Mutating a minibinder against a halobacterial thioredoxin

The binder covered a patch of thioredoxin from Halobacteria made up of neighbouring loops and short stretches of helix. This surface mixed nonpolar side chains with exposed backbone and a few charged groups. All binding outcomes and structures described here came from prediction, and nothing was measured.

Target sequence: MSSTDSASAPTKPVRIETVAELDALVDEHDRVLLDIYTKGCTLCQSIEPVLGNVAKATDVVVAMINPQTDMAVAEQYTIRSVPTLLLFEDGALVDRLADGFQGAQAIVDFVERPE

Starting binder, a helical protein of 80 residues: QPSKENKKILLRLAREVLAIVQKHDPSFTVDVNDVLKGDEKAFQKLAKGMLKAIEKSDKPKEDAKLLSQMTFFYFLVQNQ

Predicted complex (target, then binder):
């Protein structure tokens, strides 16, 4: 495993392909926001700039996974819609947002109000 | 069979989306069987029609959730 992420939090979203890569990120970083998307999904594309802003402006590590590379993520986390956002704190899933439209403020509120 | 069940879910979602789109644009047509077969042009036409319908919708959040579910199942069925 690369140690490039352990020195400082990434300032841009990280594209991952597997649940194992997700596990590594959530073990290494205090807070991880996972975006589950598919190619050809207009709603998924519409939130990408907001996710970039979150990665840049906050201490949350933003990761993106297309479940077509590893369907285990969709099964493990019971994904039934895209985009879906999962928030991990201290290695544990603490909240999810799957409302279909996720504007910038809704995503910021989601990240800054973990339970 | 999980793949058969996912196709049934996609069919139901695509029919629900089509009904909403046609409520707002009665001239709109797409064959939902083409969506089930993985015809990307049919899927994208339906999805774009739904985005336009959402702009006029009394329930835009609920309709966007329905579109998000159809999108997921469309790509899930393609991966089976």
């Amino acid at each position: 495993m690369s140690s490039t992420d352990s020195a400082s939090a990434p300032t841009k979203p990280v594209r991952i392909e597997t649940v194992a890569e997700l596990d590594a990120l959530v073990d290494e970083h205090d807070r991880v926001l996972l975006d589950i998307y598919t190619k050809g999904c207009t709603l998924c594309q519409s939130i990408e700039p907001v996710l970039g802003n979150v990665a840049k402006a906050t201490d949350v590590v933003v990761a993106m996974i297309n479940p077509q590379t590893d369907m285990a993520v969709a099964e493990q986390y019971t994904i039934r819609s895209v985009p879906t956002l999962l928030l991990f704190e201290d290695g544990a899933l603490v909240d999810r947002l799957a409302d279909g439209f996720q504007g910038a403020q809704a995503i910021v509120d989601f990240v800054e109000r973990p339970e | 069979q999980p793949s058969k069940e996912n196709k049934k879910i996609l069919l139901r979602l695509a029919r629900e989306v089509l009904a909403i789109v046609q409520k707002h644009d009665p001239s709109f047509t797409v064959d939902v069987n083409d969506v089930l077969k993985g015809d990307e042009k049919a899927f994208q036409k339906l999805a774009k029609g739904m985005l336009k319908a959402i702009e006029k919708s009394d329930k835009p959040k609920e309709d966007a959730k329905l579109l998000s579910q159809m999108t997921f199942f469309y790509f899930l069925v393609q991966n089976q």

Residues below belong to the binder unless marked as the target's. Most starting contacts came from helix 4. K61 formed a salt bridge with target D99, A64 lay against target G100 and F101, and L67 met target L43. S68 hydrogen-bonded to the backbone of target V82, T71 touched target C41 and V82, and F72 sat among target A74, I79, R80, S81 and V82. Further along, F73 rested on target R80, F75 on target T38, K39 and G40, and N79 on target Q68. From helix 3, Q44 hydrogen-bonded to the backbone of target G40 and L51 touched target T42.

1. The first round combined L67M, S68F and F72V, and the variant ranked far lower than the start. No reliable binding pose was predicted. Phenylalanine may have crowded the backbone contact between position 68 and target V82, while valine offered much less surface than the F72 ring, but these effects could not be separated. The start remained the current lead.

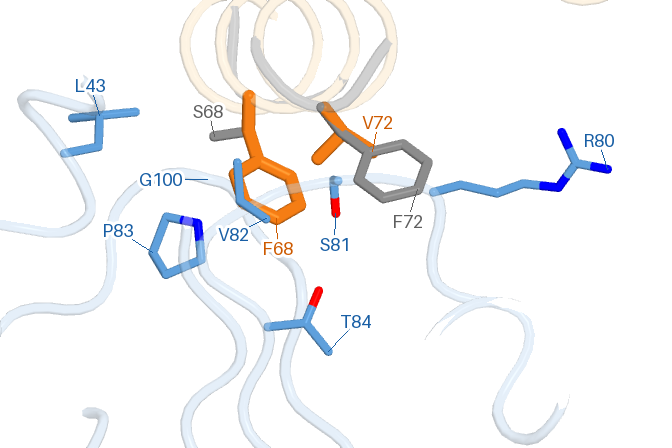
F72V and S68F, laid onto the starting pose, with old side chains in gray, new ones in orange and target residues, including R80, S81 and V82, in blue. In every panel, a dashed line is a polar contact in that particular model; only those that persist from model to model count as bonds in the text.

2. With A64N, S68I and F72Q, the predicted effect was strongly negative. The binder could not be placed with confidence, and the variant was dropped. Polar amides had replaced nonpolar groups facing target G100 and the patch around target I79, and a branched side chain now stood beside target V82. Any of these could have disrupted the fit.

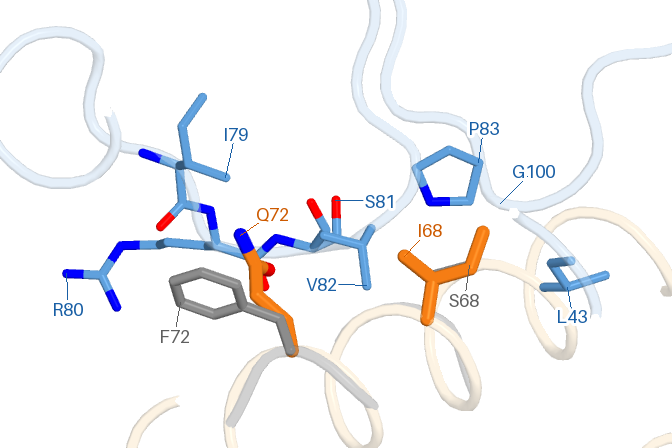
F72Q and S68I, laid onto the starting pose near target I79, R80, S81 and V82.

3. R15N, L51V and S68G together ranked lower than the start, which was retained. V51 still touched target T42, and position 15 in helix 1 had no stable target contact in either form. G68 lost the serine's side-chain hydrogen bond but kept the backbone bond to target V82, and Q69 gained a backbone hydrogen bond to target S81. These contacts did not clearly explain the decline.

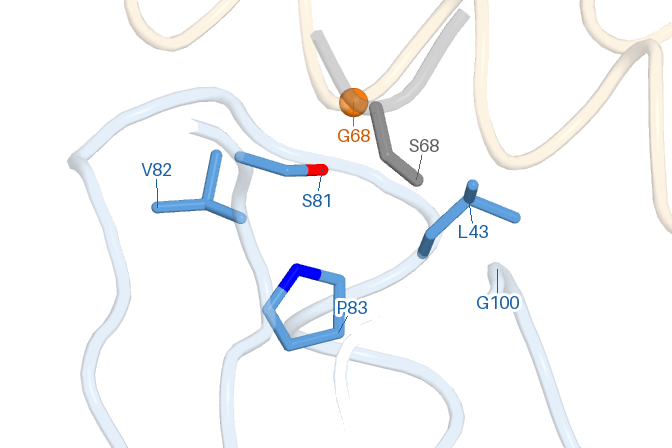
S68G beside target S81, V82 and P83.

4. The modelled interaction became much weaker with K65R, F72D and L76F, and none was kept. No dependable pose emerged. K65 and L76 had only grazed the target, whereas F72 had been closely surrounded by it. Placing a charged aspartate in that partly nonpolar site was the likeliest cause, though it was not tested alone.

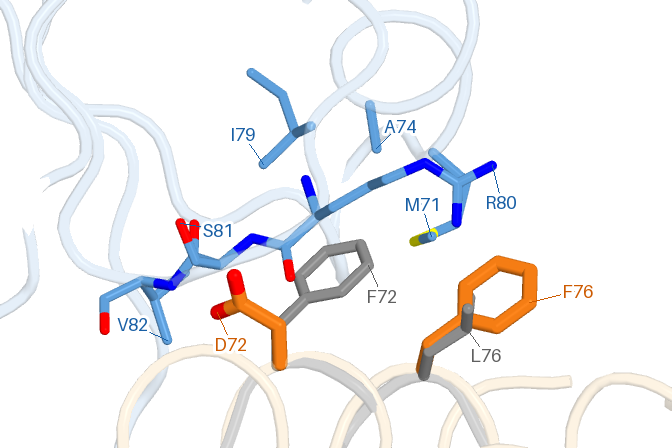
F72D and L76F, laid onto the starting pose near target M71, A74, I79 and V82.

5. A variant carrying I9Y, S68G and F75R outperformed the start in silico and became the current lead. Y9 in helix 1 brushed target R80. R75 stayed against target T38 and K39 and added a hydrogen bond to the latter's backbone. As in round 3, G68 held its backbone bond to target V82 while Q69 gained one to target S81. Glycine may have allowed a closer approach, although round 3 showed that it did not guarantee improvement.

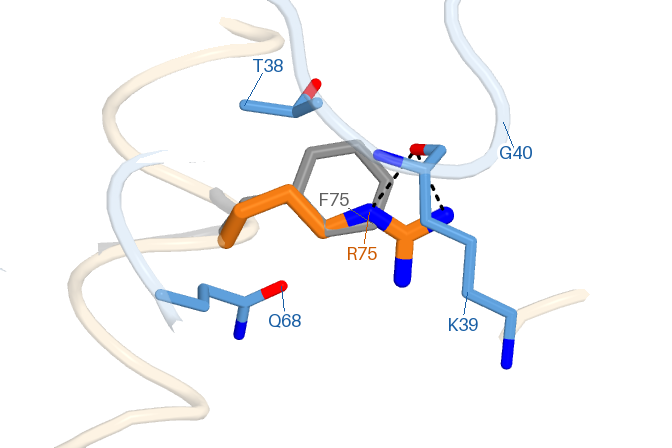
F75R beside target T38, K39 and G40.

6. Y9I, A47Q and R75F had a positive predicted effect. A47 in helix 3 had made no stable contact, but the longer glutamine lay against target T42, hydrogen-bonding to it and to the backbone of target G40 and T42. The restored F75 gave up the bond to target K39 and settled against target T38, P67, Q68 and M71, while I9 lost the light touch on target R80. This new lead differed from the start only by A47Q and S68G.

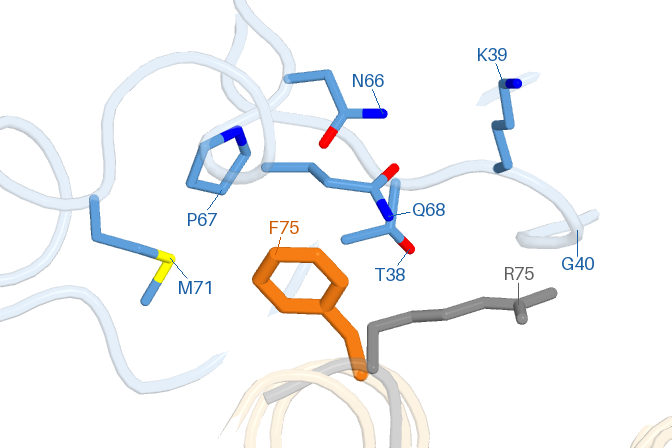
R75F among target T38, P67, Q68 and M71.

7. K65Q, G68R and T71S ranked far lower than the current lead and were discarded. The prediction gave no trustworthy pose. In the lead, K65 had rested on target D99, and T71 on target C41 and V82. Arginine at position 68 was the chief suspect, since a long side chain would be hard to fit where the backbones met.

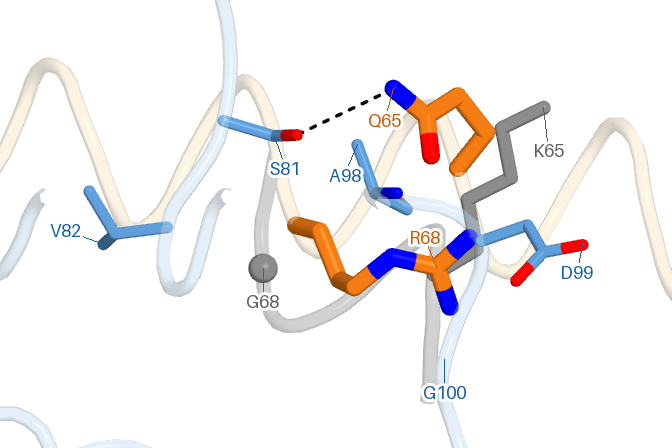
G68R and K65Q near target S81, V82 and D99.

8. Q47Y, Q69D and F72W underperformed the lead by a wide margin in silico and were not kept. Y47 hydrogen-bonded to the backbone of target T42 and L43 but no longer to target G40, and D69 bonded to target S81. W72 kept the old ring's neighbours, reached target T38 and P67, and bonded to the backbone of target I79. However, L67 lost target L43 and F73 lost target R80, suggesting that the larger rings had shifted the binder.

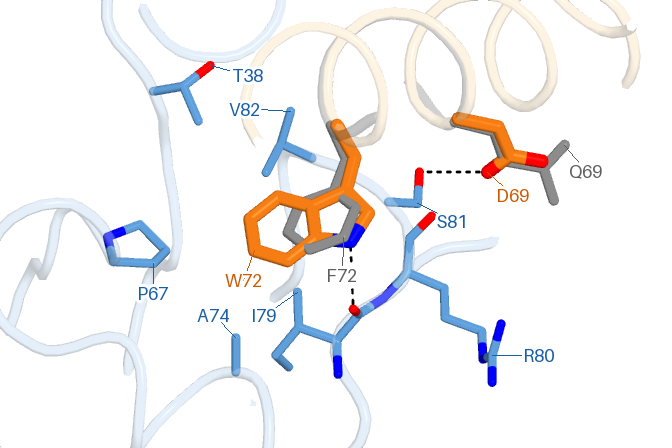
F72W and Q69D near target T38, P67, I79 and S81.

9. F43Y, Q69S and F73Q left the ranking about the same, so the lead stood. Position 43 remained in glancing contact around target G40. S69 lacked the backbone bond to target S81, and Q73 no longer rested on target R80, which suggested that neither contact was essential.

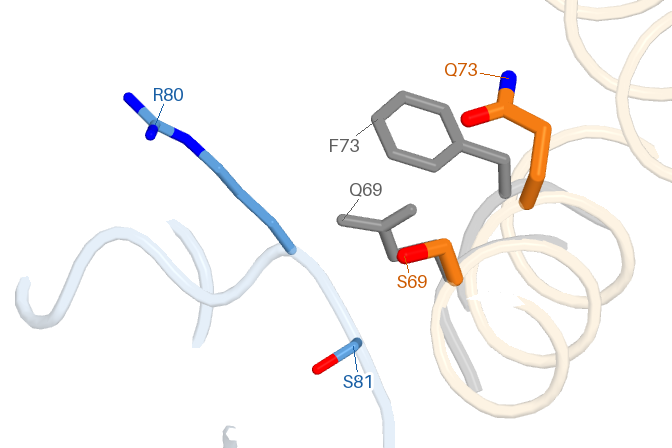
Q69S and F73Q beside target R80 and S81.

10. With P2S, L51V and F73Q, the modelled interaction became stronger, and all three mutations entered the current lead. The shorter V51 only skimmed target T42 and L43, where leucine had packed. Q73 gave up target R80, Q69 lost its bond to target S81, and loop position 2 had no stable contact before or after. These thinner contacts did not account for the gain.

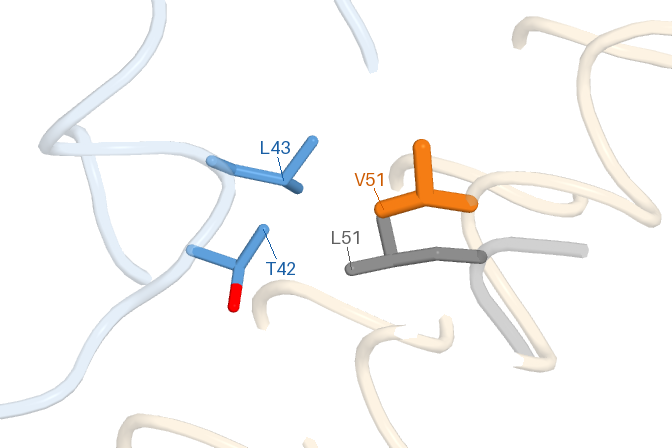
L51V facing target T42 and L43.

11. The predicted effect of K61R, K65E and T71S was neutral, and the lead was unchanged. R61 turned a light contact with target D99 into a salt bridge, while E65 stayed against that aspartate despite their like charges. S71 touched target C41 and V82 more loosely than threonine had. Elsewhere, Q44 gained a hydrogen bond to target T42, and Q47 met target C41. Gains and losses may have cancelled.

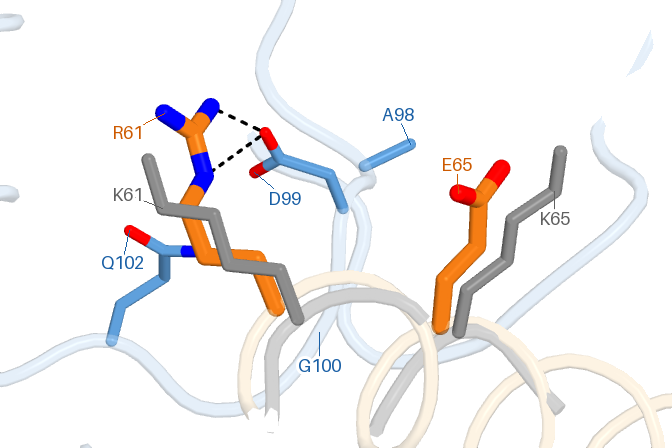
K65E and K61R near target D99, G100 and Q102.

12. K7E, S27D and V51L ranked about level with the lead and were not adopted. Positions 7 and 27 made no stable target contact. Leucine restored the packing against target T42 and L43 without evident benefit, so the choice between leucine and valine at position 51 seemed to matter little.

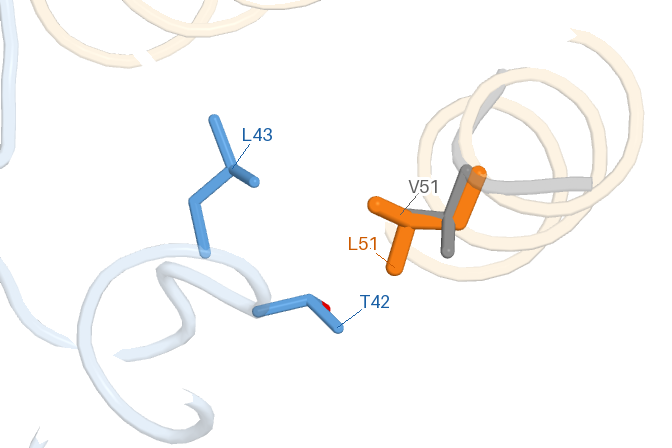
V51L facing target T42 and L43.

13. Q44M, L76Y and N79S made the modelled interaction much weaker and were dropped. M44 lost the hydrogen bond to the backbone of target G40, and S79 exchanged the lead's bond to target Q68 for contact with target M71. Y76 pressed more fully on target M71 and bonded to target E75, V51 regained target T42, and G68 and Q69 made backbone bonds to target S81. The lost amide bonds may have mattered more than all these additions.

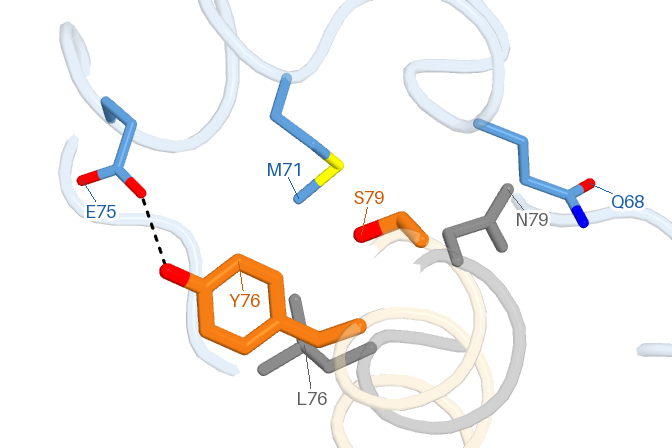
L76Y and N79S near target Q68, M71 and E75.

14. For Q47S, G49A and Q73L, the predicted effect was strongly negative, and the lead was retained. Serine, probably too short to reach, lost the glutamine's bonds to target G40 and T42. N79 also lost its bond to target Q68, although V51 regained target T42 and Q69 bonded to target S81. Positions 49 and 73 had no stable target contact, which pointed to Q47S without excluding an effect on the binder's fold.

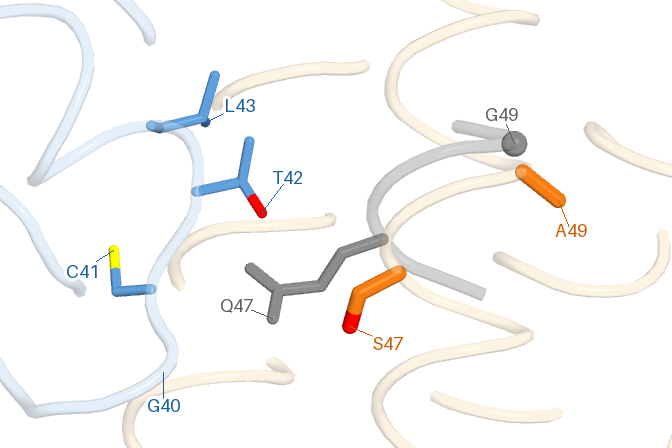
Q47S and G49A near target G40, C41 and T42.

15. G68W, F72H and F75H ranked far below the lead and were set aside. No convincing pose was found. Tryptophan put great bulk at the backbone contact with target V82, and the histidines made both phenylalanine sites more polar. Every variant with a large residue at position 68 had fared this way, though always alongside other mutations.

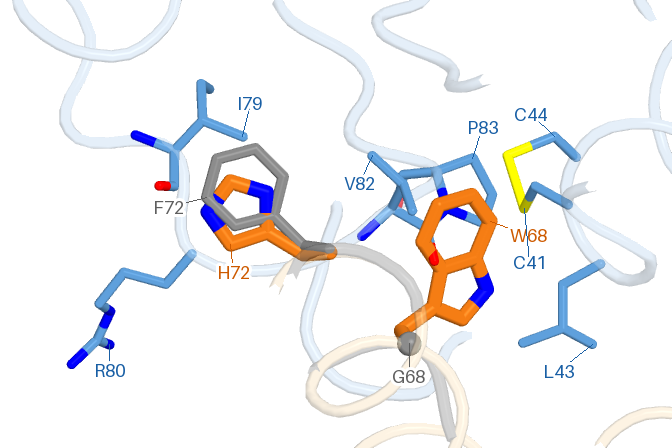
G68W and F72H, laid onto the lead's pose near target C41, L43, I79 and V82.

16. K61S, F72Y and F75I greatly underperformed in silico, leaving the lead in place. Position 61 stayed in faint contact, and V51 regained target T42. Y72 lost contact with target A74, and I75 kept target T38 and Q68 but lost target P67 and M71. An added hydroxyl at one site or a missing ring at the other may have spoiled a close fit.

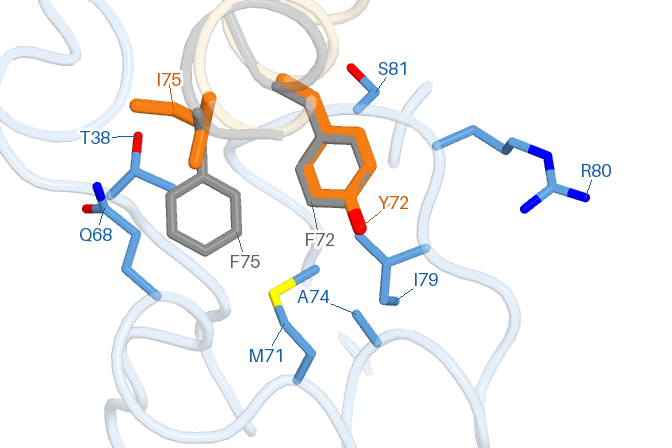
F72Y and F75I near target T38, Q68, M71, A74 and I79.

17. K8A, V35I and E40D left the modelled interaction essentially unchanged and were not carried forward. They lay in helices 1, 2 and 3, with no stable target contact before or after. Q44 picked up a hydrogen bond to target T42, to no apparent advantage.

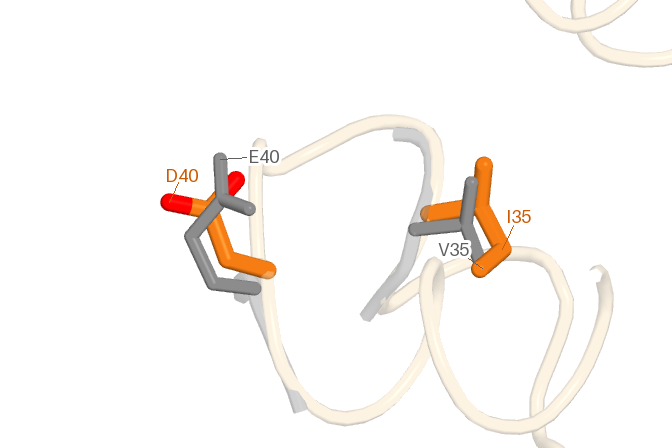
E40D and V35I, with no target residue near enough to be drawn.

18. F43W, A64I and Q69E performed about as well as the lead in silico and did not replace it. W43 turned a slight contact with target G40 into a hydrogen bond to its backbone. I64 extended beyond target G100 to target L43 and Q102, while E69, like Q69, only grazed target R80 and S81. Added contact again brought no clear gain.

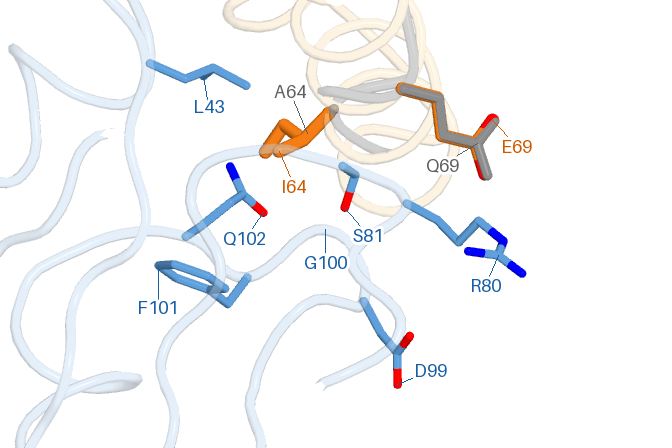
A64I and Q69E near target L43, R80, S81, G100 and Q102.

The best design overall was the lead from round 10. It carried P2S, A47Q, L51V, S68G and F73Q, ranked far higher than the start, and had a confidently predicted interface.

Final sequence: QSSKENKKILLRLAREVLAIVQKHDPSFTVDVNDVLKGDEKAFQKLQKGMVKAIEKSDKPKEDAKLLGQMTFQYFLVQNQ

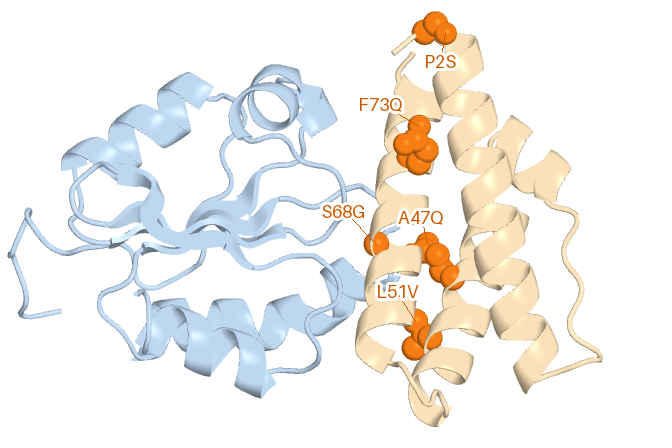
The final complex, with the target in pale blue, the binder in pale orange and the side chains that differ from the start as orange spheres.

Against this target, the predictions favored a helix lying close to the backbone of target V82, with a very small residue at position 68: glycine in the best design, with serine tolerated. They favored phenylalanine at 72, against target A74 and I79 to V82. Phenylalanine also suited position 75, against target T38, P67, Q68 and M71, although arginine was compatible there. Amide side chains supplied hydrogen bonds, from Q47 to target G40 and T42, from Q44 to target G40, and from N79 to target Q68. A64, K65, L67 and T71 completed the packing, while positions 43, 51, 61, 69 and 73 accepted some variation. Because mutations came in groups, these preferences remained inferences. The predictions most consistently disfavored bulk at 68 and every replacement tried for F72, and they also argued against giving up the amides at 44, 47 and 79, even for new contacts elsewhere.